# Mutating a nanobody against a capsid protein

The starting design is a 116-residue nanobody (VHH) modelled against the capsid protein of Circular genetic element sp., possibly a single domain of it. Every structure and outcome here is computed, and none is measured.

Target sequence: MTKGVSVTSSIITISGQTTELVPGTMEQEQVPLSLDILNREVLLIYAIDMNVQNPDALAGTNTFTEASLSSTSRTTLGRISDTNVMGFASKAIRAGGFVDGGVGFMEVSPETPTANSLDYIGIVSTNDFFVQVQGFQNVGVKQVDWRIWCARAKVTADIYAALVQGETLSA

Starting nanobody: EVQLVESGGGQVETGGSLRLSCQASGSISDITKMAWFRQRPGKEREFVATINLLTDETTYGSSVKGRFTISRDNAKSTVYLQMNSLKPEDTAVYYCYAKSRRGQSWGQGTQVTVSS

Predicted structure:
């Protein structure tokens, strides 16, 4: 645990679904929180699970379903290299370029801390977080089912200021 | 569970206007987004417009942008689609859609017919 962070609740879960409206166009869902921002309350995220819907299996085509979870709003699907992204998942069916009847499968899931770690993997200082989903080359719209394990905490004023500054610059 | 009831469909001449309404009822407190889709004869259902109920941000399909306007009345959980400068290709069954964090719901649809 980072010095100056005091956990104020038990671990709870928040879950949901995020679904494209148009195949291949990123869709984002805002998830509101009820944080007491006047008292520097934040949400600590301990784990993220993201189950993306299988992409379509289309001969001659590479298809993907991808999702990200971020602390601030995004205009494009997130990658773990982006400062505000706390989770990423992907499934791919690669049927383009195979001439002998094989297909490639690829899956990326959010990493889970080791059993010996009680440290959080993300922190949200705003009253929301965001989930993005985007498919590529699918016929139909795609969905992600997601869940986070989280707890409320209070932070010192200097830590809170640093978090707000980071979110202002990273969005 | 969320129930959606569309109204305001009908027949109108090219260049005319209609306003569709969608009343949401049931477990409506978790709805974060509402939208209109349409299904033209012989075509797949297509996106028309959406409104984010948390932010009031709106987005439109390219074929209707500048002609259609989505809006809402928070007091009644009602979403509207104002359709102006209607064309025969706007003839379709229009469906209301609602998204909550945990699921989605569709209305039964209302017919819009634009005559030449």
């Amino acid at each position: 645990m980072t010095k100056g962070v005091s956990v104020t609740s038990s671990i709870i879960t928040i879950s949901g679904q995020t679904t494209e409206l148009v195949p291949g166009t990123m869709e984002q869902e805002q998830v509101p929180l009820s944080l007491d921002i006047l008292n520097r309350e934040v949400l600590l995220i301990y784990a993220i699970d993201m189950n993306v819907q299988n992409p379509d299996a289309l001969a001659g085509t590479n298809t993907f379903t991808e999702a990200s979870l971020s602390s601030t709003s995004r205009t494009t699907l997130g990658r773990i290299s982006d400062t505000n992204v706390m989770g990423f998942a992907s499934k791919a069916i690669r049927a383009g370029g195979f001439v002998d009847g094989g297909v490639g499968f690829m899956e990326v899931s959010p990493e889970t801390p080791t059993a010996n770690s009680l440290d959080y993997i993300g922190i949200v200082s705003t009253n929301d977080f965001f989930v993005q989903v985007q498919g590529f080359q699918n016929v139909g719209v795609k969905q992600v089912d997601w869940r986070i394990w989280c707890a409320r905490a209070k932070v010192t004023a200097d830590i809170y200021a640093a978090l707000v500054q980071g979110e202002t610059l990273s969005a | 569970e969320v129930q959606l009831v569309e109204s305001g469909g009908g027949q109108v001449e090219t260049g005319g206007s209609l306003r569709l309404s969608c009343q949401a009822s049931g477990s409506i407190s978790d709805i974060t987004k509402m939208a209109w889709f349409r299904q033209r004869p012989g075509k797949e259902r297509e996106f028309v417009a959406t409104i984010n109920l948390l932010t009031d941000e709106t987005t439109y399909g390219s074929s209707v942008k500048g002609r259609f306007t989505i809006s809402r009345d928070n007091a009644k959980s009602t979403v509207y689609l104002q359709m102006n400068s209607l064309k025969p290709e706007d003839t379709a069954v229009y469906y209301c859609y609602a998204k909550s964090r945990r699921g989605q719901s569709w209305g039964q649809g209302t017919q819009v017919t634009v005559s030449s």

Numbering runs sequentially along each chain, without an antibody scheme.

The nanobody sits mainly on target strands. Its Phe37, Phe47, Thr50 and Tyr97 gather around the target's loop residue Leu21, with Phe47 also reaching Val22. Lys33 in CDR1 and Leu54 in CDR2 meet the target between Glu27 and Pro32, while Lys99 and Arg101 in CDR3 lie along target residues 15 to 17.

Mutations are always in the nanobody. Each design is compared with the parent sequence, meaning the best so far.

## Design 1

Problem: Arg101 packs against target Ser15, Gly16 and Trp146 and hydrogen-bonds to the backbones of Ser15 and Gln17. What does R101Q do?

Solution: Predicted binding is much weaker, and no reliable pose emerges. Glutamine is shorter and polar, so it probably cannot replace arginine's packing.

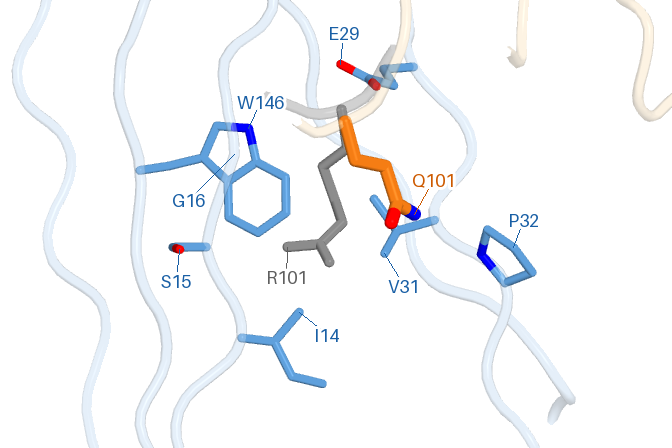
R101Q is laid onto the parent's pose near target Ser15, Gly16 and Trp146, with the old side chain gray, the new one orange and target residues blue. Only one of the repeated predictions is pictured each time, with dashes for its possible hydrogen bonds; the text goes by what most predictions agree on, which may be fewer bonds.

## Design 2

Problem: Lys33 forms a salt bridge with target Glu27 and a hydrogen bond to the Gln28 backbone. Leu54 rests on target Gln30 and Pro32. How does K33R+L54I fare?

Solution: The pair is predicted to diminish binding greatly, leaving the placement uncertain. Charge and hydrophobicity are preserved, so shape may matter at one or both sites.

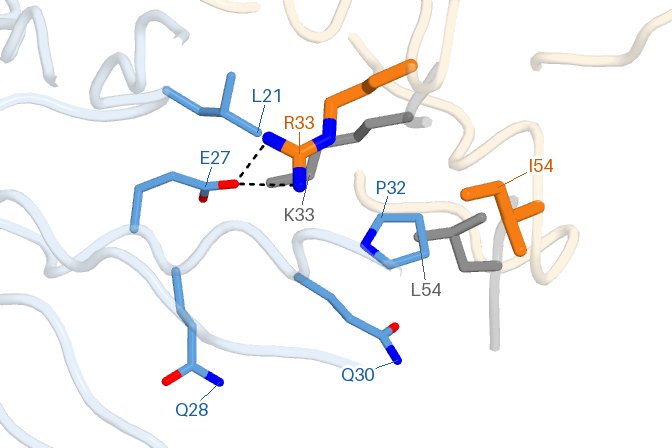
K33R+L54I is shown with target Glu27, Gln28, Gln30 and Pro32.

## Design 3

Problem: Thr32 only grazes target Glu29, and Arg101 lies against target Ser15, Gly16 and Trp146. What follows from T32N+R101L?

Solution: Predicted binding is stronger, and this becomes the parent sequence. Asn32 hydrogen-bonds to target Glu29. Leu101 keeps the backbone bond with Gln17 and packs on Glu29 and Val31, although Lys33 loses its bond to Gln28. The new hydrogen bond, the nonpolar packing or both could be responsible.

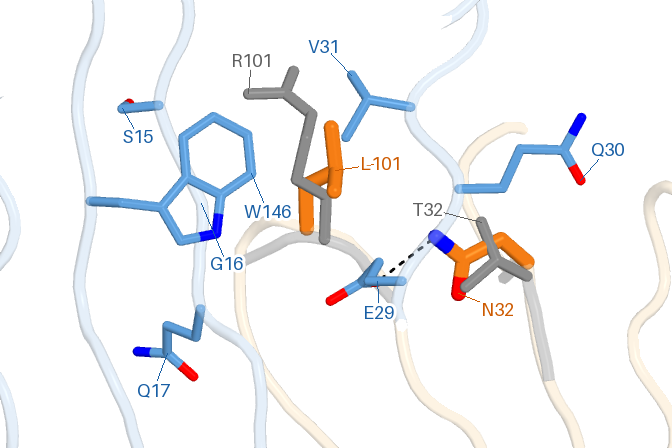
T32N+R101L is shown with target Gln17, Glu29 and Val31.

## Design 4

Problem: Ser100 in CDR3 has no steady contact with the target. What is the effect of S100F?

Solution: Predicted binding is far weaker. Phe100 merely brushes target Glu29. Leu101 trades its packing on Glu29 for Ser15 and Gly16, and Lys33 regains its bond to Gln28. The bulky ring may distort the loop.

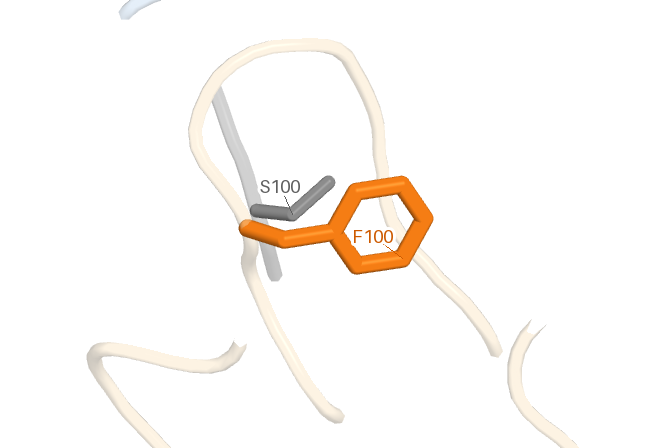
S100F is shown with no target residue close enough to draw.

## Design 5

Problem: Tyr97 packs on target Leu21, while Leu101 contacts target Gln17, Glu29 and Val31. How does Y97L+L101E compare?

Solution: It is predicted to diminish binding sharply and gives no dependable pose. Glu101 would put a negative charge beside target Glu29, though losing the tyrosine ring may also contribute.

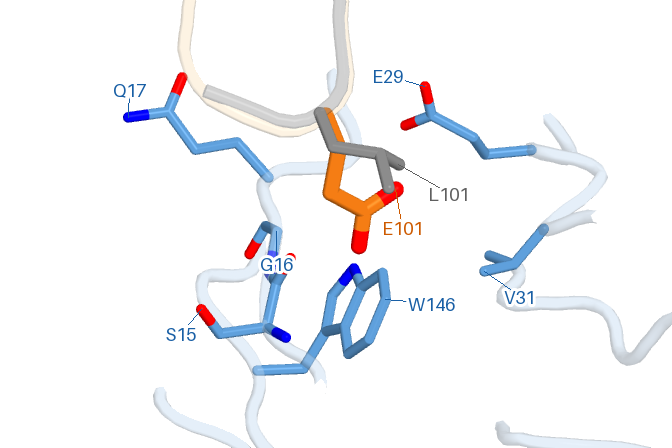
L101E is laid onto the parent's pose near target Gln17, Glu29 and Val31.

## Design 6

Problem: Asn32 hydrogen-bonds to target Glu29. What happens with N32H?

Solution: Predicted binding is much weaker, with no trustworthy placement. Histidine can donate a hydrogen bond, but its larger ring may not fit where the amide does.

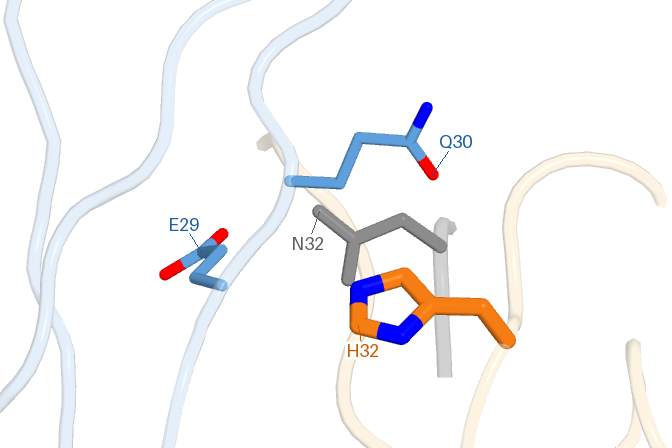
N32H is shown with target Glu29 and Gln30.

## Design 7

Problem: Ser100 makes no lasting target contact. What does S100R do?

Solution: Arginine is predicted to diminish binding greatly, and the pose is unresolved. Since phenylalanine also fares poorly, this loop position may need a small side chain.

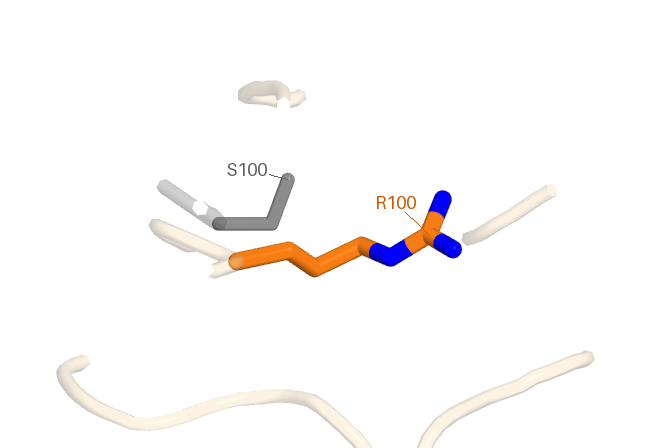
S100R is shown with no target residue near enough to draw.

## Design 8

Problem: Lys99 forms a salt bridge with target Glu29, packs on Gln17 and hydrogen-bonds to its backbone. Arg102 scarcely touches target Gln17. How does K99E+R102Y fare?

Solution: Predicted binding is far weaker, and no convincing complex forms. Turning the attraction to Glu29 into repulsion is a likely cause, but the tyrosine's share cannot be separated.

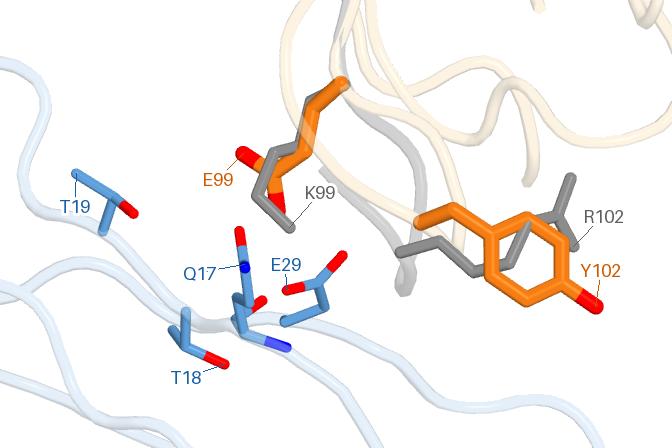
K99E+R102Y is laid onto the parent's pose near target Gln17, Thr19 and Glu29.

## Design 9

Problem: Lys33 pairs with target Glu27 in a salt bridge. What follows from K33E?

Solution: This mutation is predicted to diminish binding severely, leaving no reliable pose. It removes the salt bridge and probably sets two negative charges against each other.

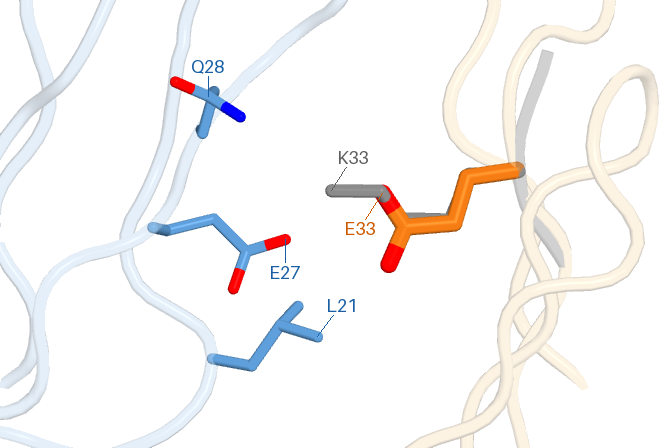
K33E is laid onto the parent's pose near target Leu21, Glu27 and Gln28.

## Design 10

Problem: Asn32 bonds to target Glu29, whereas Ser100 has no steady partner. What is the effect of N32V+S100F?

Solution: Predicted binding is again much weaker, and the placement is uncertain. Valine's side chain cannot hydrogen-bond, but S100F alone already causes a large predicted loss, so valine's role is unclear.

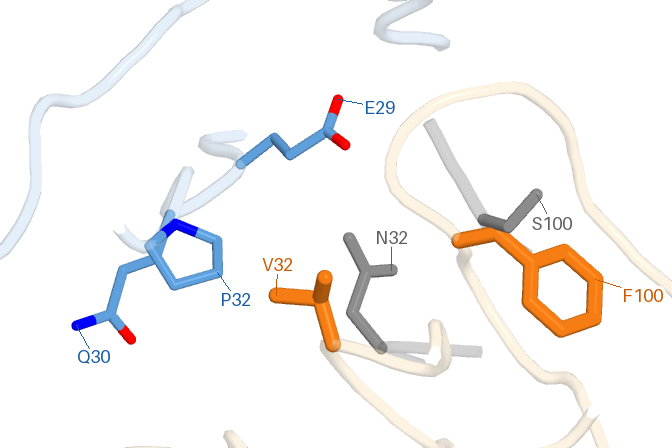
N32V+S100F is shown with target Glu29, Gln30 and Pro32.

## Design 11

Problem: Gly103 in CDR3 lightly touches target Gln17. How does G103S compare?

Solution: Serine is predicted to boost binding and joins the parent sequence. It still only grazes Gln17, but neighbouring Gln104 gains hydrogen bonds to target Gln17, Thr19 and Gln143, while Tyr97 loses its packing on Leu21. Replacing flexible glycine may settle the loop so that Gln104 faces these partners.

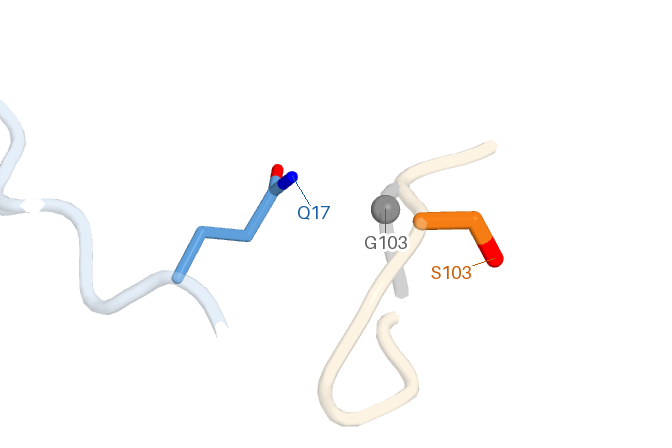
G103S is shown with target Gln17.

## Design 12

Problem: Leu54 packs on target Gln30 and Pro32, and Ser103 brushes target Gln17. What happens with L54A+S103Y?

Solution: Predicted binding is far weaker. Ala54 has no steady contact and Tyr103 only skims Gln17, although Tyr97 returns to Leu21. Lost leucine packing is a plausible cause, but the added bulk at 103 could also matter.

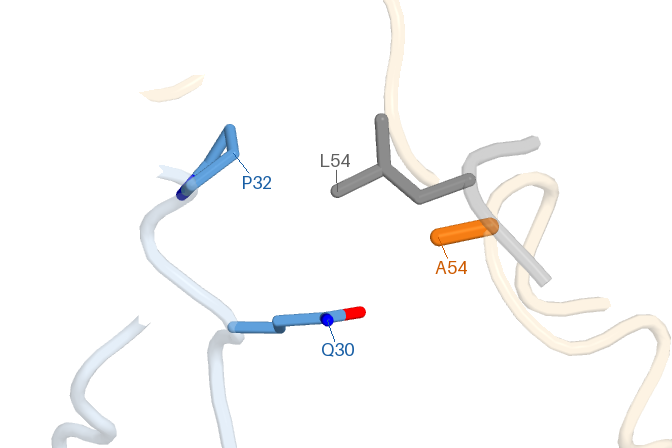
L54A is shown with target Gln30 and Pro32.

## Design 13

Problem: Asn52 in CDR2 makes slight contact with target Gln30. What does N52H do?

Solution: Histidine is predicted to diminish binding greatly. It only grazes target Glu27 and Gln28, and such faint contacts do not explain the size of the loss.

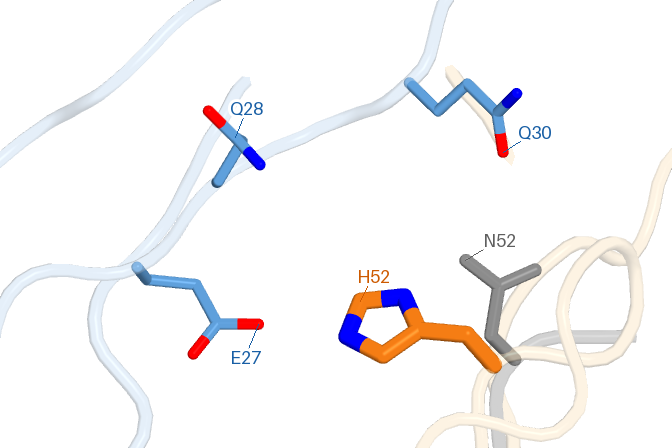
N52H is shown with target Glu27, Gln28 and Gln30.

## Design 14

Problem: Asn32 donates a hydrogen bond to target Glu29. How does N32A fare?

Solution: Predicted binding is much weaker. Ala32 hardly reaches Glu29, and Gln104 loses its bond to target Thr19. Together with the histidine result, this suggests that the site suits a compact hydrogen-bond donor.

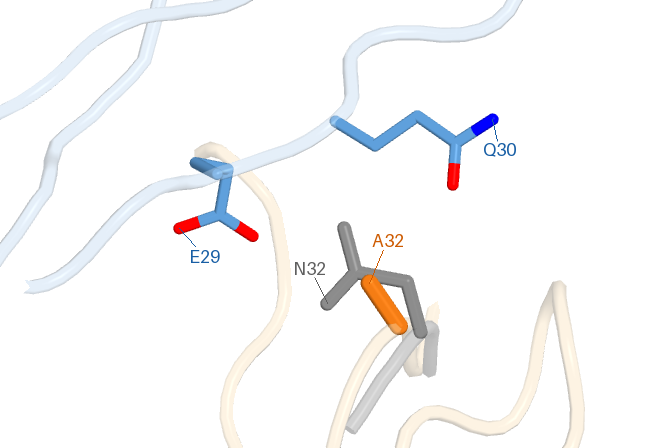
N32A is shown with target Glu29 and Gln30.

## Design 15

Problem: In the current parent sequence, Arg102 hydrogen-bonds to target Ser15 and, through its own backbone, to target Gln17. What follows from R102Q?

Solution: Predicted binding is stronger, and the mutation is carried forward. Gln102 keeps the Gln17 bond and now bonds to the backbone of Ser15. A shorter, neutral side chain may fit this strand better, though the small change in contacts leaves the reason uncertain.

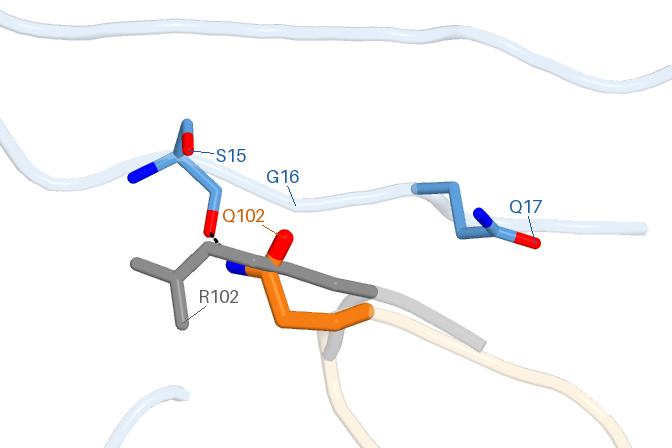
R102Q is shown with target Ser15, Gly16 and Gln17.

## Design 16

Problem: Thr55 in CDR2 just reaches target Gln30. What is the effect of T55N?

Solution: Asparagine is predicted to boost binding and is kept. Both Asn55 and nearby Asn52 now hydrogen-bond to Gln30. Amides can both donate and accept hydrogen bonds, which probably makes them good partners for this glutamine.

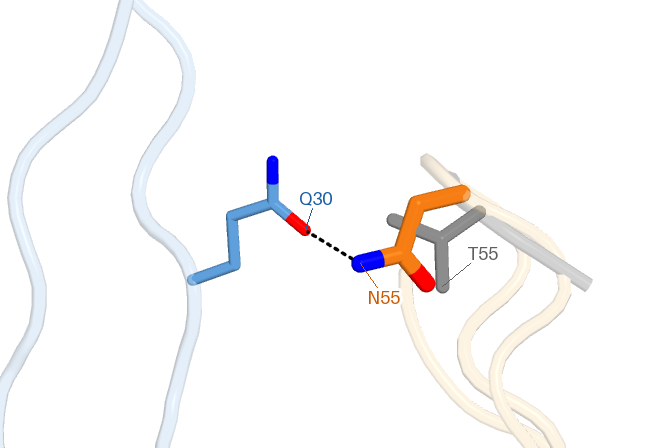
T55N is shown with target Gln30.

## The resulting nanobody

Design 16 is the best overall, carrying T32N+T55N+R101L+R102Q+G103S. Its predicted binding is far stronger than that of the starting design, and its interface is modelled with confidence.

Final sequence: EVQLVESGGGQVETGGSLRLSCQASGSISDINKMAWFRQRPGKEREFVATINLLNDETTYGSSVKGRFTISRDNAKSTVYLQMNSLKPEDTAVYYCYAKSLQSQSWGQGTQVTVSS

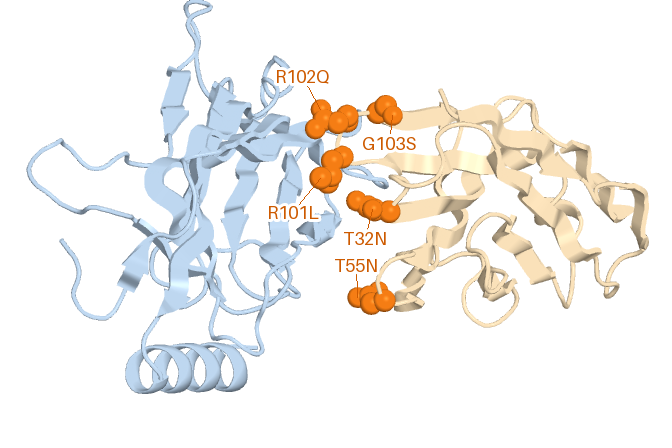
The whole final complex shows the target in pale blue and the nanobody in pale orange, with side chains that differ from the start as orange spheres.

## What this target wants from a binder

The predictions favor lysines at nanobody positions 33 and 99, paired with target Glu27 and Glu29. They also favor nonpolar packing, with Leu54 on target Gln30 and Pro32 and Leu101 on Glu29 and Val31. Phe37, Phe47 and Thr50 cover target Leu21, although they are never varied here.

Neutral amides suit the polar strands: Asn52 and Asn55 bond to target Gln30, Gln102 to the Ser15 backbone, and Gln104 to Gln143. Target Gln17 takes hydrogen bonds from nanobody positions 99, 101 and 102. Asparagine is also preferred at 32, although its bond to Glu29 is not among the final model's main contacts. Serine is favored at 100 and 103, probably because it shapes CDR3.

The predictions argue against acidic residues facing the target's glutamates, large side chains at 100, glutamine at 101, histidine at 32 or 52, and alanine at 32. Shrinking Leu54 also looks risky, though that evidence comes from a paired mutation.